The target was a GST C-terminal domain-containing protein, possibly just one domain of it, with this sequence: MVVNIQKNLNQIASLLKIKLDDAKINKIPNSGVTNKVFQLVSAPNSSLGPKNQMEILEVQQWIEYINVYVVHVDSPQNARIVLKELNEILAEKTYLVGFRLTIADILLFYTLKKVMRSLSGLDKENYLNLCRWFDNLQHDALIRPNNEVIDFSSNYLAALVPARH

The site was mostly helical, and the binder facing it was a nanobody that began as: QVQLQESGGGLVEAGGSLRLSCLGSGLTVRKYLMGWFRQAPGKEREFVASILPAVDFTNYADSVKGRFTISRDNAKNTVYLQMSSLKPEDTAVYYCAGRRRSGDEVWGQGTQVTVSS

Predicted structure:
């Protein structure tokens, strides 16, 4: 079982205030999702879309990484591998691409939402960077109104994790 | 000075192989989106292959899938393009490029690959 791609597309469309034909969305194969996500944010005034050729490539490649690899987080074995890798990637990053929120972050957020809700306190300690990234996104003005806030009680997490240098 | 320097181009017969190298100076290639692009005479520059920052997740243009492999050696601060089963239509100047976290791009000067029939 993989993460529901059609639900992700609907949630992104809702954030962007774009009306989608649900019948068409539900029929999109996984191989078409990357192109559709890119099309949704290539409109001229989308703040979540890439701004230049190299940024287009990076955003597209993160979308494909998510679609091919991250969607398998419903398996506990794959989740451990994927969450550890993402935690390492996010150690030095606020966002996946550059210094701003892009559609790559949004897709990752919705793809991980179920797994992040089920994390134990120990898991939250083990994936501190990932949890920090997720918590930042769920409190973003764009995302917060449409999504249930998952409790990361970051004060307590910080107290449980020894200071590191 | 941030620089990318390509090497390994040359003349090769159809069906042959070449390995291009892209050495980073003043940047850490692991931290950047790194890619290869090519430009044939009279054509626009086109994407060939890329590799994500920090992760060995690669992407390829349809025209080179299965024949080309991008890789990164962090110890040598170098990105490679292994090309095999080369065709005359692969003839081009090949450019290495990187995207900094700030959004700035850096490009090499290019290396010529010529595939004879």
């Amino acid at each position: 079982m993989v993460v529901n791609i059609q639900k992700n597309l609907n949630q992104i469309a809702s954030l962007l205030k774009i009306k989608l034909d649900d019948a068409k969305i539900n029929k999109i194969p996984n191989s078409g999702v990357t192109n559709k996500v890119f099309q949704l944010v290539s409109a001229p005034n989308s703040s979540l879309g890439p701004k230049n050729q190299m940024e287009i490539l990076e955003v597209q490649q993160w979308i494909e990484y998510i679609n091919v690899y991250v969607v398998h987080v419903d398996s506990p074995q794959n989740a451990r591998i994927v969450l550890k890798e993402l935690n390492e990637i996010l150690a030095e990053k606020t966002y996946l691409v550059g210094f701003r929120l892009t559609i790559a972050d949004i897709l990752l957020f919705y793809t991980l939402k179920k797994v992040m809700r089920s994390l134990s306190g120990l898991d939250k300690e083990n994936y501190l960077n990932l949890c920090r990234w997720f918590d930042n996104l769920q409190h973003d003005a764009l995302i917060r109104p449409n999504n249930e806030v998952i409790d990361f009680s970051s004060n307590y997490l910080a107290a449980l994790v020894p200071a590191r240098h | 000075q941030v620089q990318l320097q390509e090497s390994g181009g040359g003349l090769v017969e159809a069906g042959g192989s070449l390995r291009l190298s892209c050495l980073g100076s003043g940047l850490t290639v692991r931290k950047y989106l790194m890619g290869w692009f090519r430009q044939a005479p009279g054509k626009e520059r086109e994407f060939v292959a890329s590799i994500l920052p920090a992760v060995d997740f690669t992407n390829y243009a349809d025209s080179v899938k299965g024949r080309f492999t991008i890789s990164r050696d962090n110890a040598k601060n170098t990105v490679y393009l292994q090309m095999s089963s080369l065709k005359p239509e692969d003839t081009a100047v090949y450019y290495c490029a990187g995207r900094r976290r700030s959004g700035d791009e850096v490009w090499g000067q290019g290396t010529q690959v010529t595939v004879s029939s």

Residues are numbered sequentially along each chain, without an antibody numbering scheme. All structures and binding outcomes here came from a model, and none was measured.

The target offered nonpolar and aromatic side chains (M54, L57, W62, Y65, I89, F99) among glutamates and the polar Q61. The binder's L33 in CDR1 and framework F37 and F47 gathered around target L57. CDR2 surrounded target Q61, while CDR3 reached target M54, E55 and F99.

The first trial substituted R to K at position 99 in CDR3, and predicted binding was greatly reduced. The arginine had formed salt bridges with target E55 and E58, hydrogen-bonded to N52 and lain against M54 and E55. With lysine, the binder could not be placed reliably. Both are positive, so arginine's reach or broad guanidinium group probably mattered.

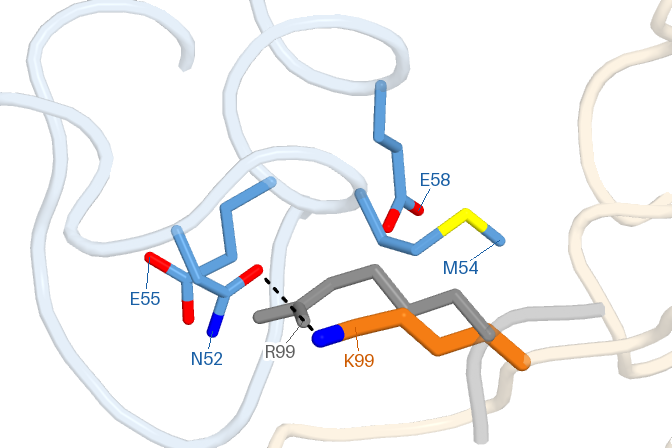
R to K at position 99 near target N52, M54, E55 and E58, with the old side chain gray, the new orange and target residues blue. These views use one predicted model apiece and draw its polar contacts as dashes; a bond that most other predictions lack is treated as absent in the text.

F to I at position 57 in CDR2 was far inferior by the score. The phenylalanine had rested on target Q61, E64 and Y65 and made a backbone hydrogen bond to Q61. The variant had no dependable pose, perhaps because a branched chain could not replace a flat ring.

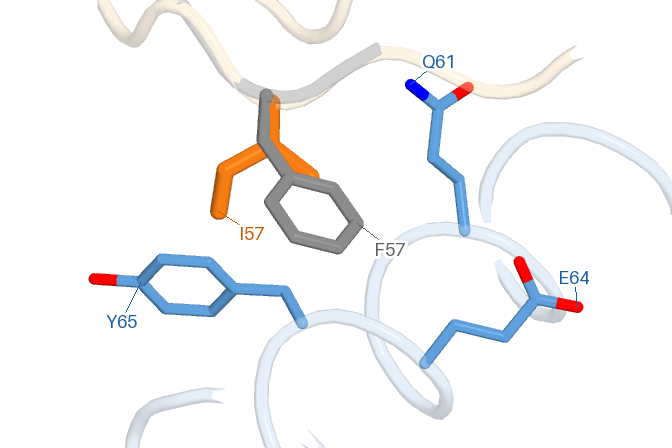
F to I at position 57, overlaid on the earlier pose, with target Q61, E64 and Y65.

S to D at position 50 in CDR2 was predicted to be very harmful. Serine had hydrogen-bonded to target Q61, and the variant's placement was uncertain. A larger, charged group may have been costly to bury there.

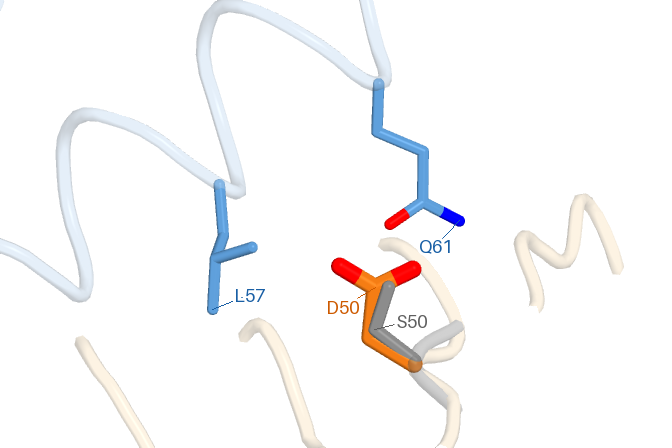
S to D at position 50, overlaid on the earlier pose, with target L57 and Q61.

With F to R at position 57, predicted binding was reduced. The ring's contacts with target Q61, E64 and Y65 gave way to an unsettled pose, suggesting that a flexible, charged chain suited this surface less well.

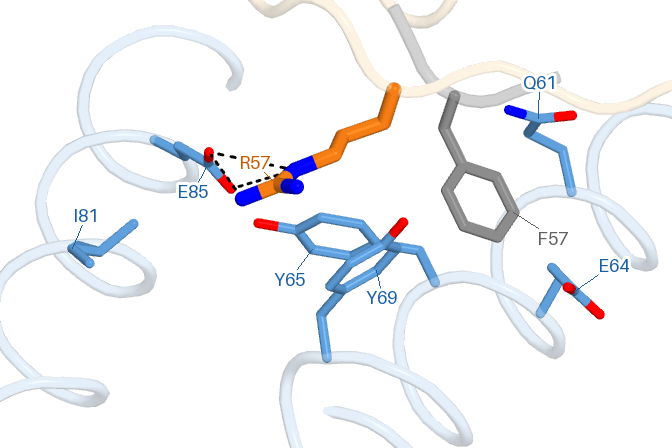
F to R at position 57, with target Q61, E64, Y65 and their neighbors.

A to Y at position 54 in CDR2 was expected to enhance affinity. Alanine had made no consistent contact, whereas tyrosine reached target I89, plausibly covering exposed nonpolar surface. This variant replaced the start as the best design so far.

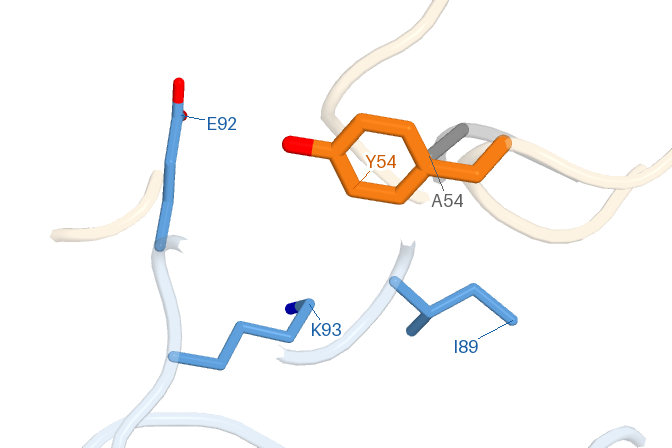
A to Y at position 54, with target I89, E92 and K93.

The next trial paired T to N at position 58 in CDR2 with E to D at position 105 in CDR3, and the modelled interface improved. Position 58 still only grazed target Q61, and position 105 still lay against target M54, while binder Y54 gained contact with target K93. The local contacts did not explain the gain, and neither substitution could be credited alone. Both were carried forward.

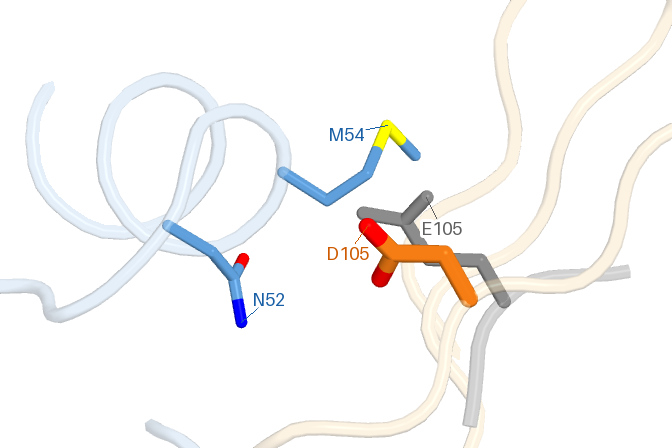
E to D at position 105, with target N52 and M54.

After N to I at position 59 in CDR2, the modelled interface deteriorated sharply. Either side chain touched target Q61, but binder Y54 lost a hydrogen bond to target E92 and its contact with K93. Replacing a polar amide with a branched hydrocarbon may have shifted the loop.

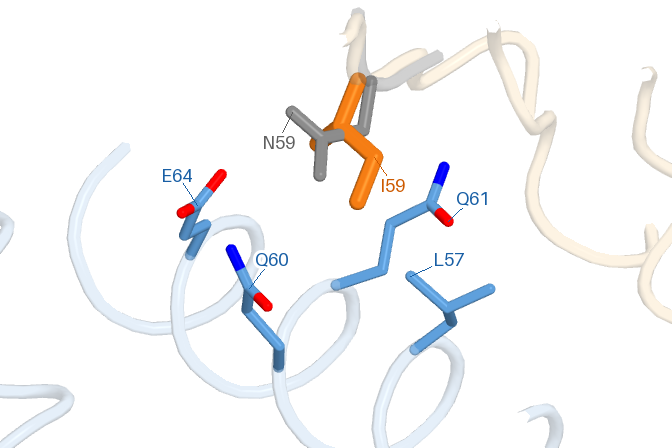
N to I at position 59, with target L57, Q60, Q61 and E64.

L to F at position 33 in CDR1 was superior by the score. Leucine had met target L57 and E58, and phenylalanine extended that coverage to M54 and Q61. The broader ring apparently filled the space better, although binder Y54 lost touch with target K93. The substitution joined the best design so far.

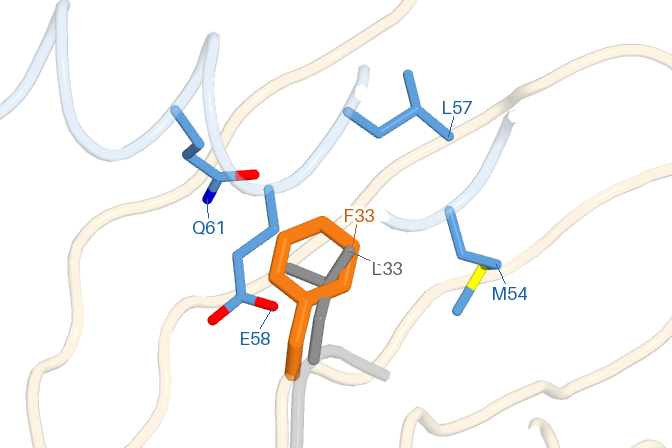
L to F at position 33, with target M54, L57, E58 and Q61.

P to L at position 53 in CDR2 was expected to reduce affinity greatly. Proline had sat against target W62, while leucine merely brushed E58, W62, I89 and K93. Proline rings pair well with aromatic side chains and restrain the backbone, and either property could have mattered.

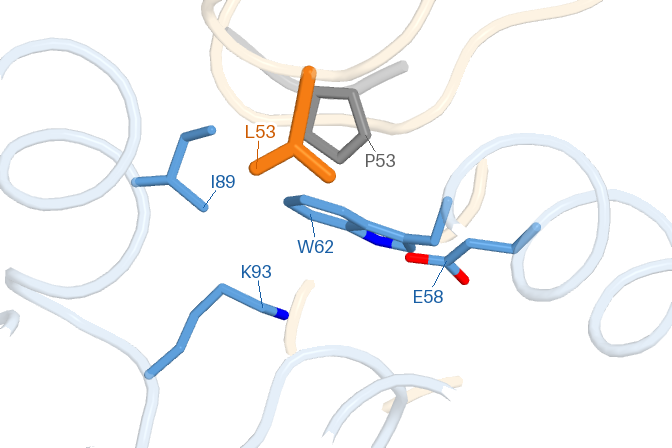
P to L at position 53, with target E58, W62, I89 and K93.

S to D at position 102 in CDR3 left predicted binding essentially unchanged. Aspartate leaned on target F99, which serine had only skimmed, but a carboxylate probably gained little from a nonpolar ring. It was not kept.

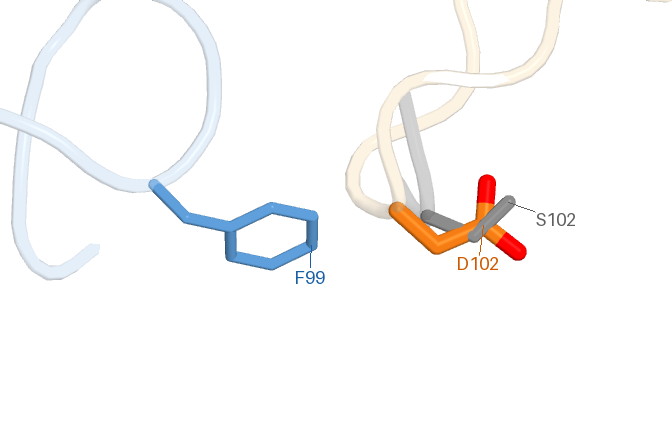
S to D at position 102, with target F99.

F to H at position 33 was far inferior by the score to the best design so far. Histidine stayed against target E58 and Q61 and added a hydrogen bond to Q61, but gave up M54 and L57. Among other shifts, binder D105 left target M54, binder R99 moved from target E55 to E58, and binder R100 gained a backbone hydrogen bond to target K93. The new polar bonds seemingly could not repay the lost hydrophobic contact.

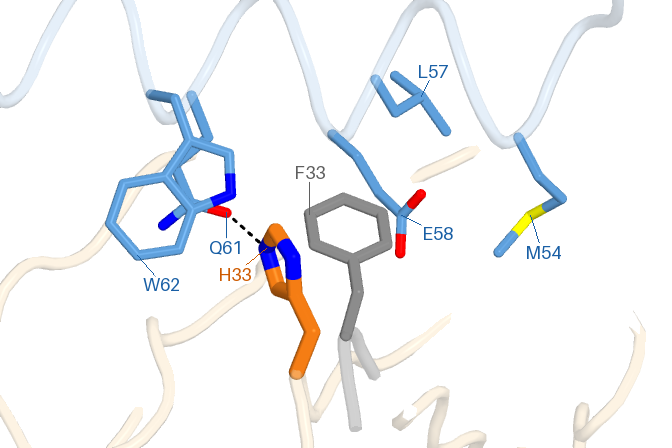
F to H at position 33, with target M54, L57, E58, Q61 and W62.

G to D at position 98 in CDR3 was predicted to be harmless, though of no clear benefit. Both residues scarcely reached target M54, which may explain the tolerance for added size and charge. Glycine was retained.

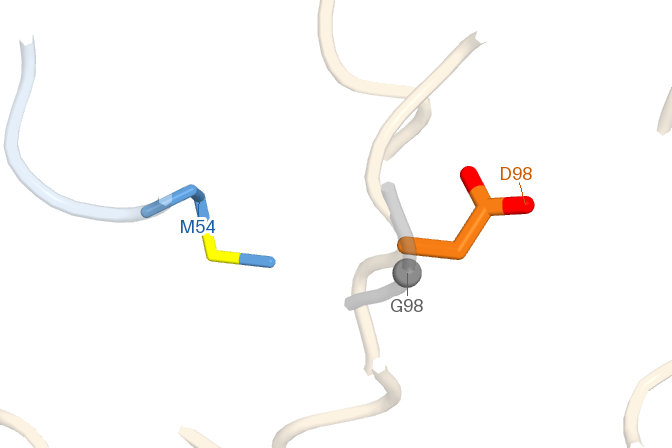
G to D at position 98, with target M54.

When F to N at position 33 was combined with V to Y at position 55 in CDR2, predicted binding was strongly reduced. The phenylalanine had covered target M54, L57, E58 and Q61, and the valine had met target E85 and I89. No trustworthy pose emerged. Lost coverage at 33, crowding at 55, or both could have been responsible.

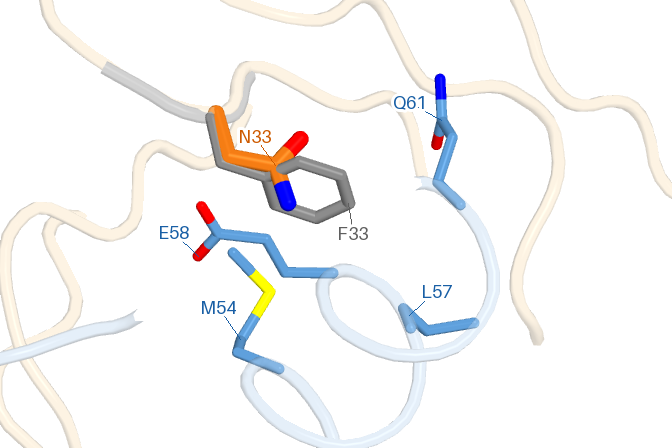
F to N at position 33, overlaid on the earlier pose, with target M54, L57, E58 and Q61.

F to K at position 33 was predicted to be severely harmful, and it left the binding geometry unresolved. Although target E58 offered an opposite charge, lysine was probably a poor replacement for a ring beside the hydrophobic M54 and L57.

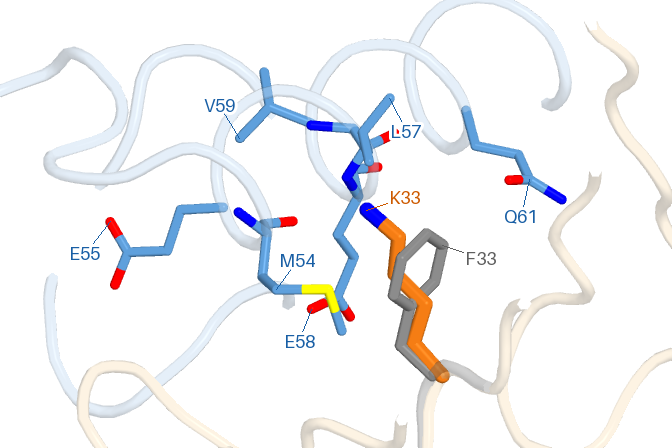
F to K at position 33, overlaid on the earlier pose, with target M54, E55, L57, E58 and Q61.

With F to V at position 57, the modelled interface deteriorated. Valine kept the backbone hydrogen bond to target Q61 and touched Y65 and Y69, but lost the ring's packing against Q61, E64 and V68. As with isoleucine and arginine, the missing aromatic face was a likely cause.

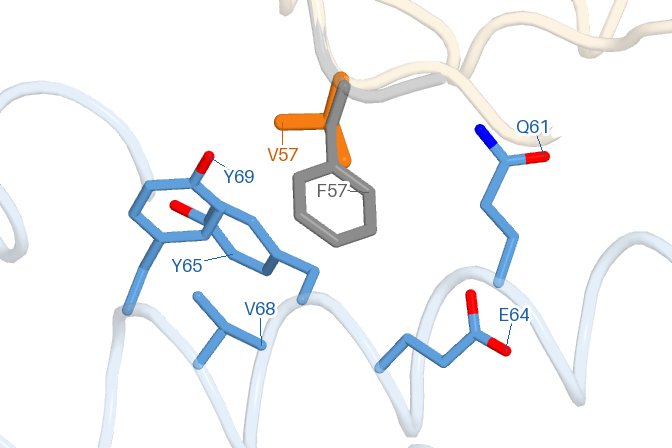
F to V at position 57, with target Q61, E64, Y65, V68 and Y69.

L to V at position 52 in CDR2, together with R to S at position 101 in CDR3, was expected to reduce affinity. Valine held on to target Q61 and W62 but fell short of Y65, and serine hardly reached target F99, where arginine had rested. Either shortening might have caused the decline.

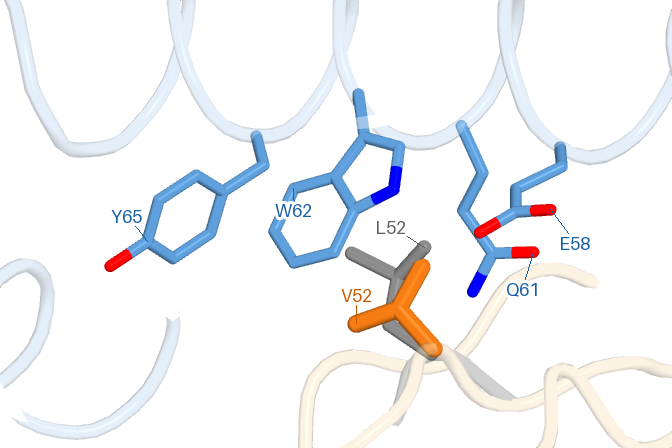
L to V at position 52, with target E58, Q61, W62 and Y65.

A trial of L to M at position 52 with F to I at position 57 was far inferior by the score. Methionine preserved contact with target Q61, W62 and Y65. Isoleucine kept the backbone hydrogen bond and reached target Y69, but no longer packed against Q61 or V68. Nearby, binder P53 lost target W62, and binder V55 traded target I89 for Y65. Isoleucine alone had fared very poorly in the starting design, so methionine's share remained unknown.

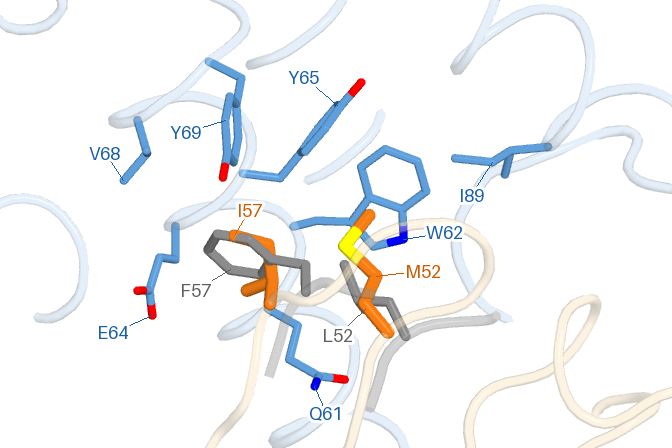
L to M at position 52 and F to I at position 57, with target Q61, W62, E64, Y65, V68, Y69 and I89.

The best design overall carried L to F at position 33, A to Y at position 54, T to N at position 58 and E to D at position 105. Its predicted binding was greatly improved over the start, and its interface was modelled with confidence. Its sequence was: QVQLQESGGGLVEAGGSLRLSCLGSGLTVRKYFMGWFRQAPGKEREFVASILPYVDFNNYADSVKGRFTISRDNAKNTVYLQMSSLKPEDTAVYYCAGRRRSGDDVWGQGTQVTVSS

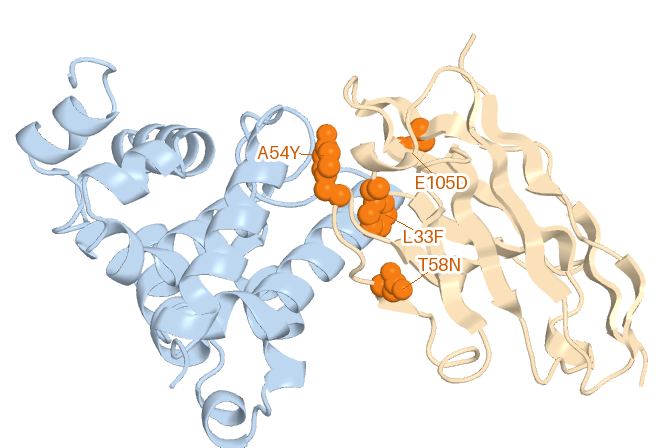
The final complex, with the target pale blue, the binder pale orange and the substituted side chains as orange spheres.

For this target, the predictions favored broad nonpolar coverage: phenylalanine at binder position 33 over target M54 and L57, phenylalanine at 57 along target Q61, E64, Y65 and V68, and tyrosine at 54 against target I89. They also favored keeping the binder's small, neutral, polar S50 and N59 beside target Q61, its rigid P53 on target W62, and its long R99 by target M54 and E55. Support for binder N58 and D105, and for keeping L52, V55 and R101, came only from paired substitutions. Binder F37 and F47, and a final salt bridge from binder K31 to target E92, went untested. The predictions disfavored polar or charged residues at binder position 33, loss of the ring at 53 or 57, aspartate at 50, isoleucine at 59 and even the conservative lysine at 99.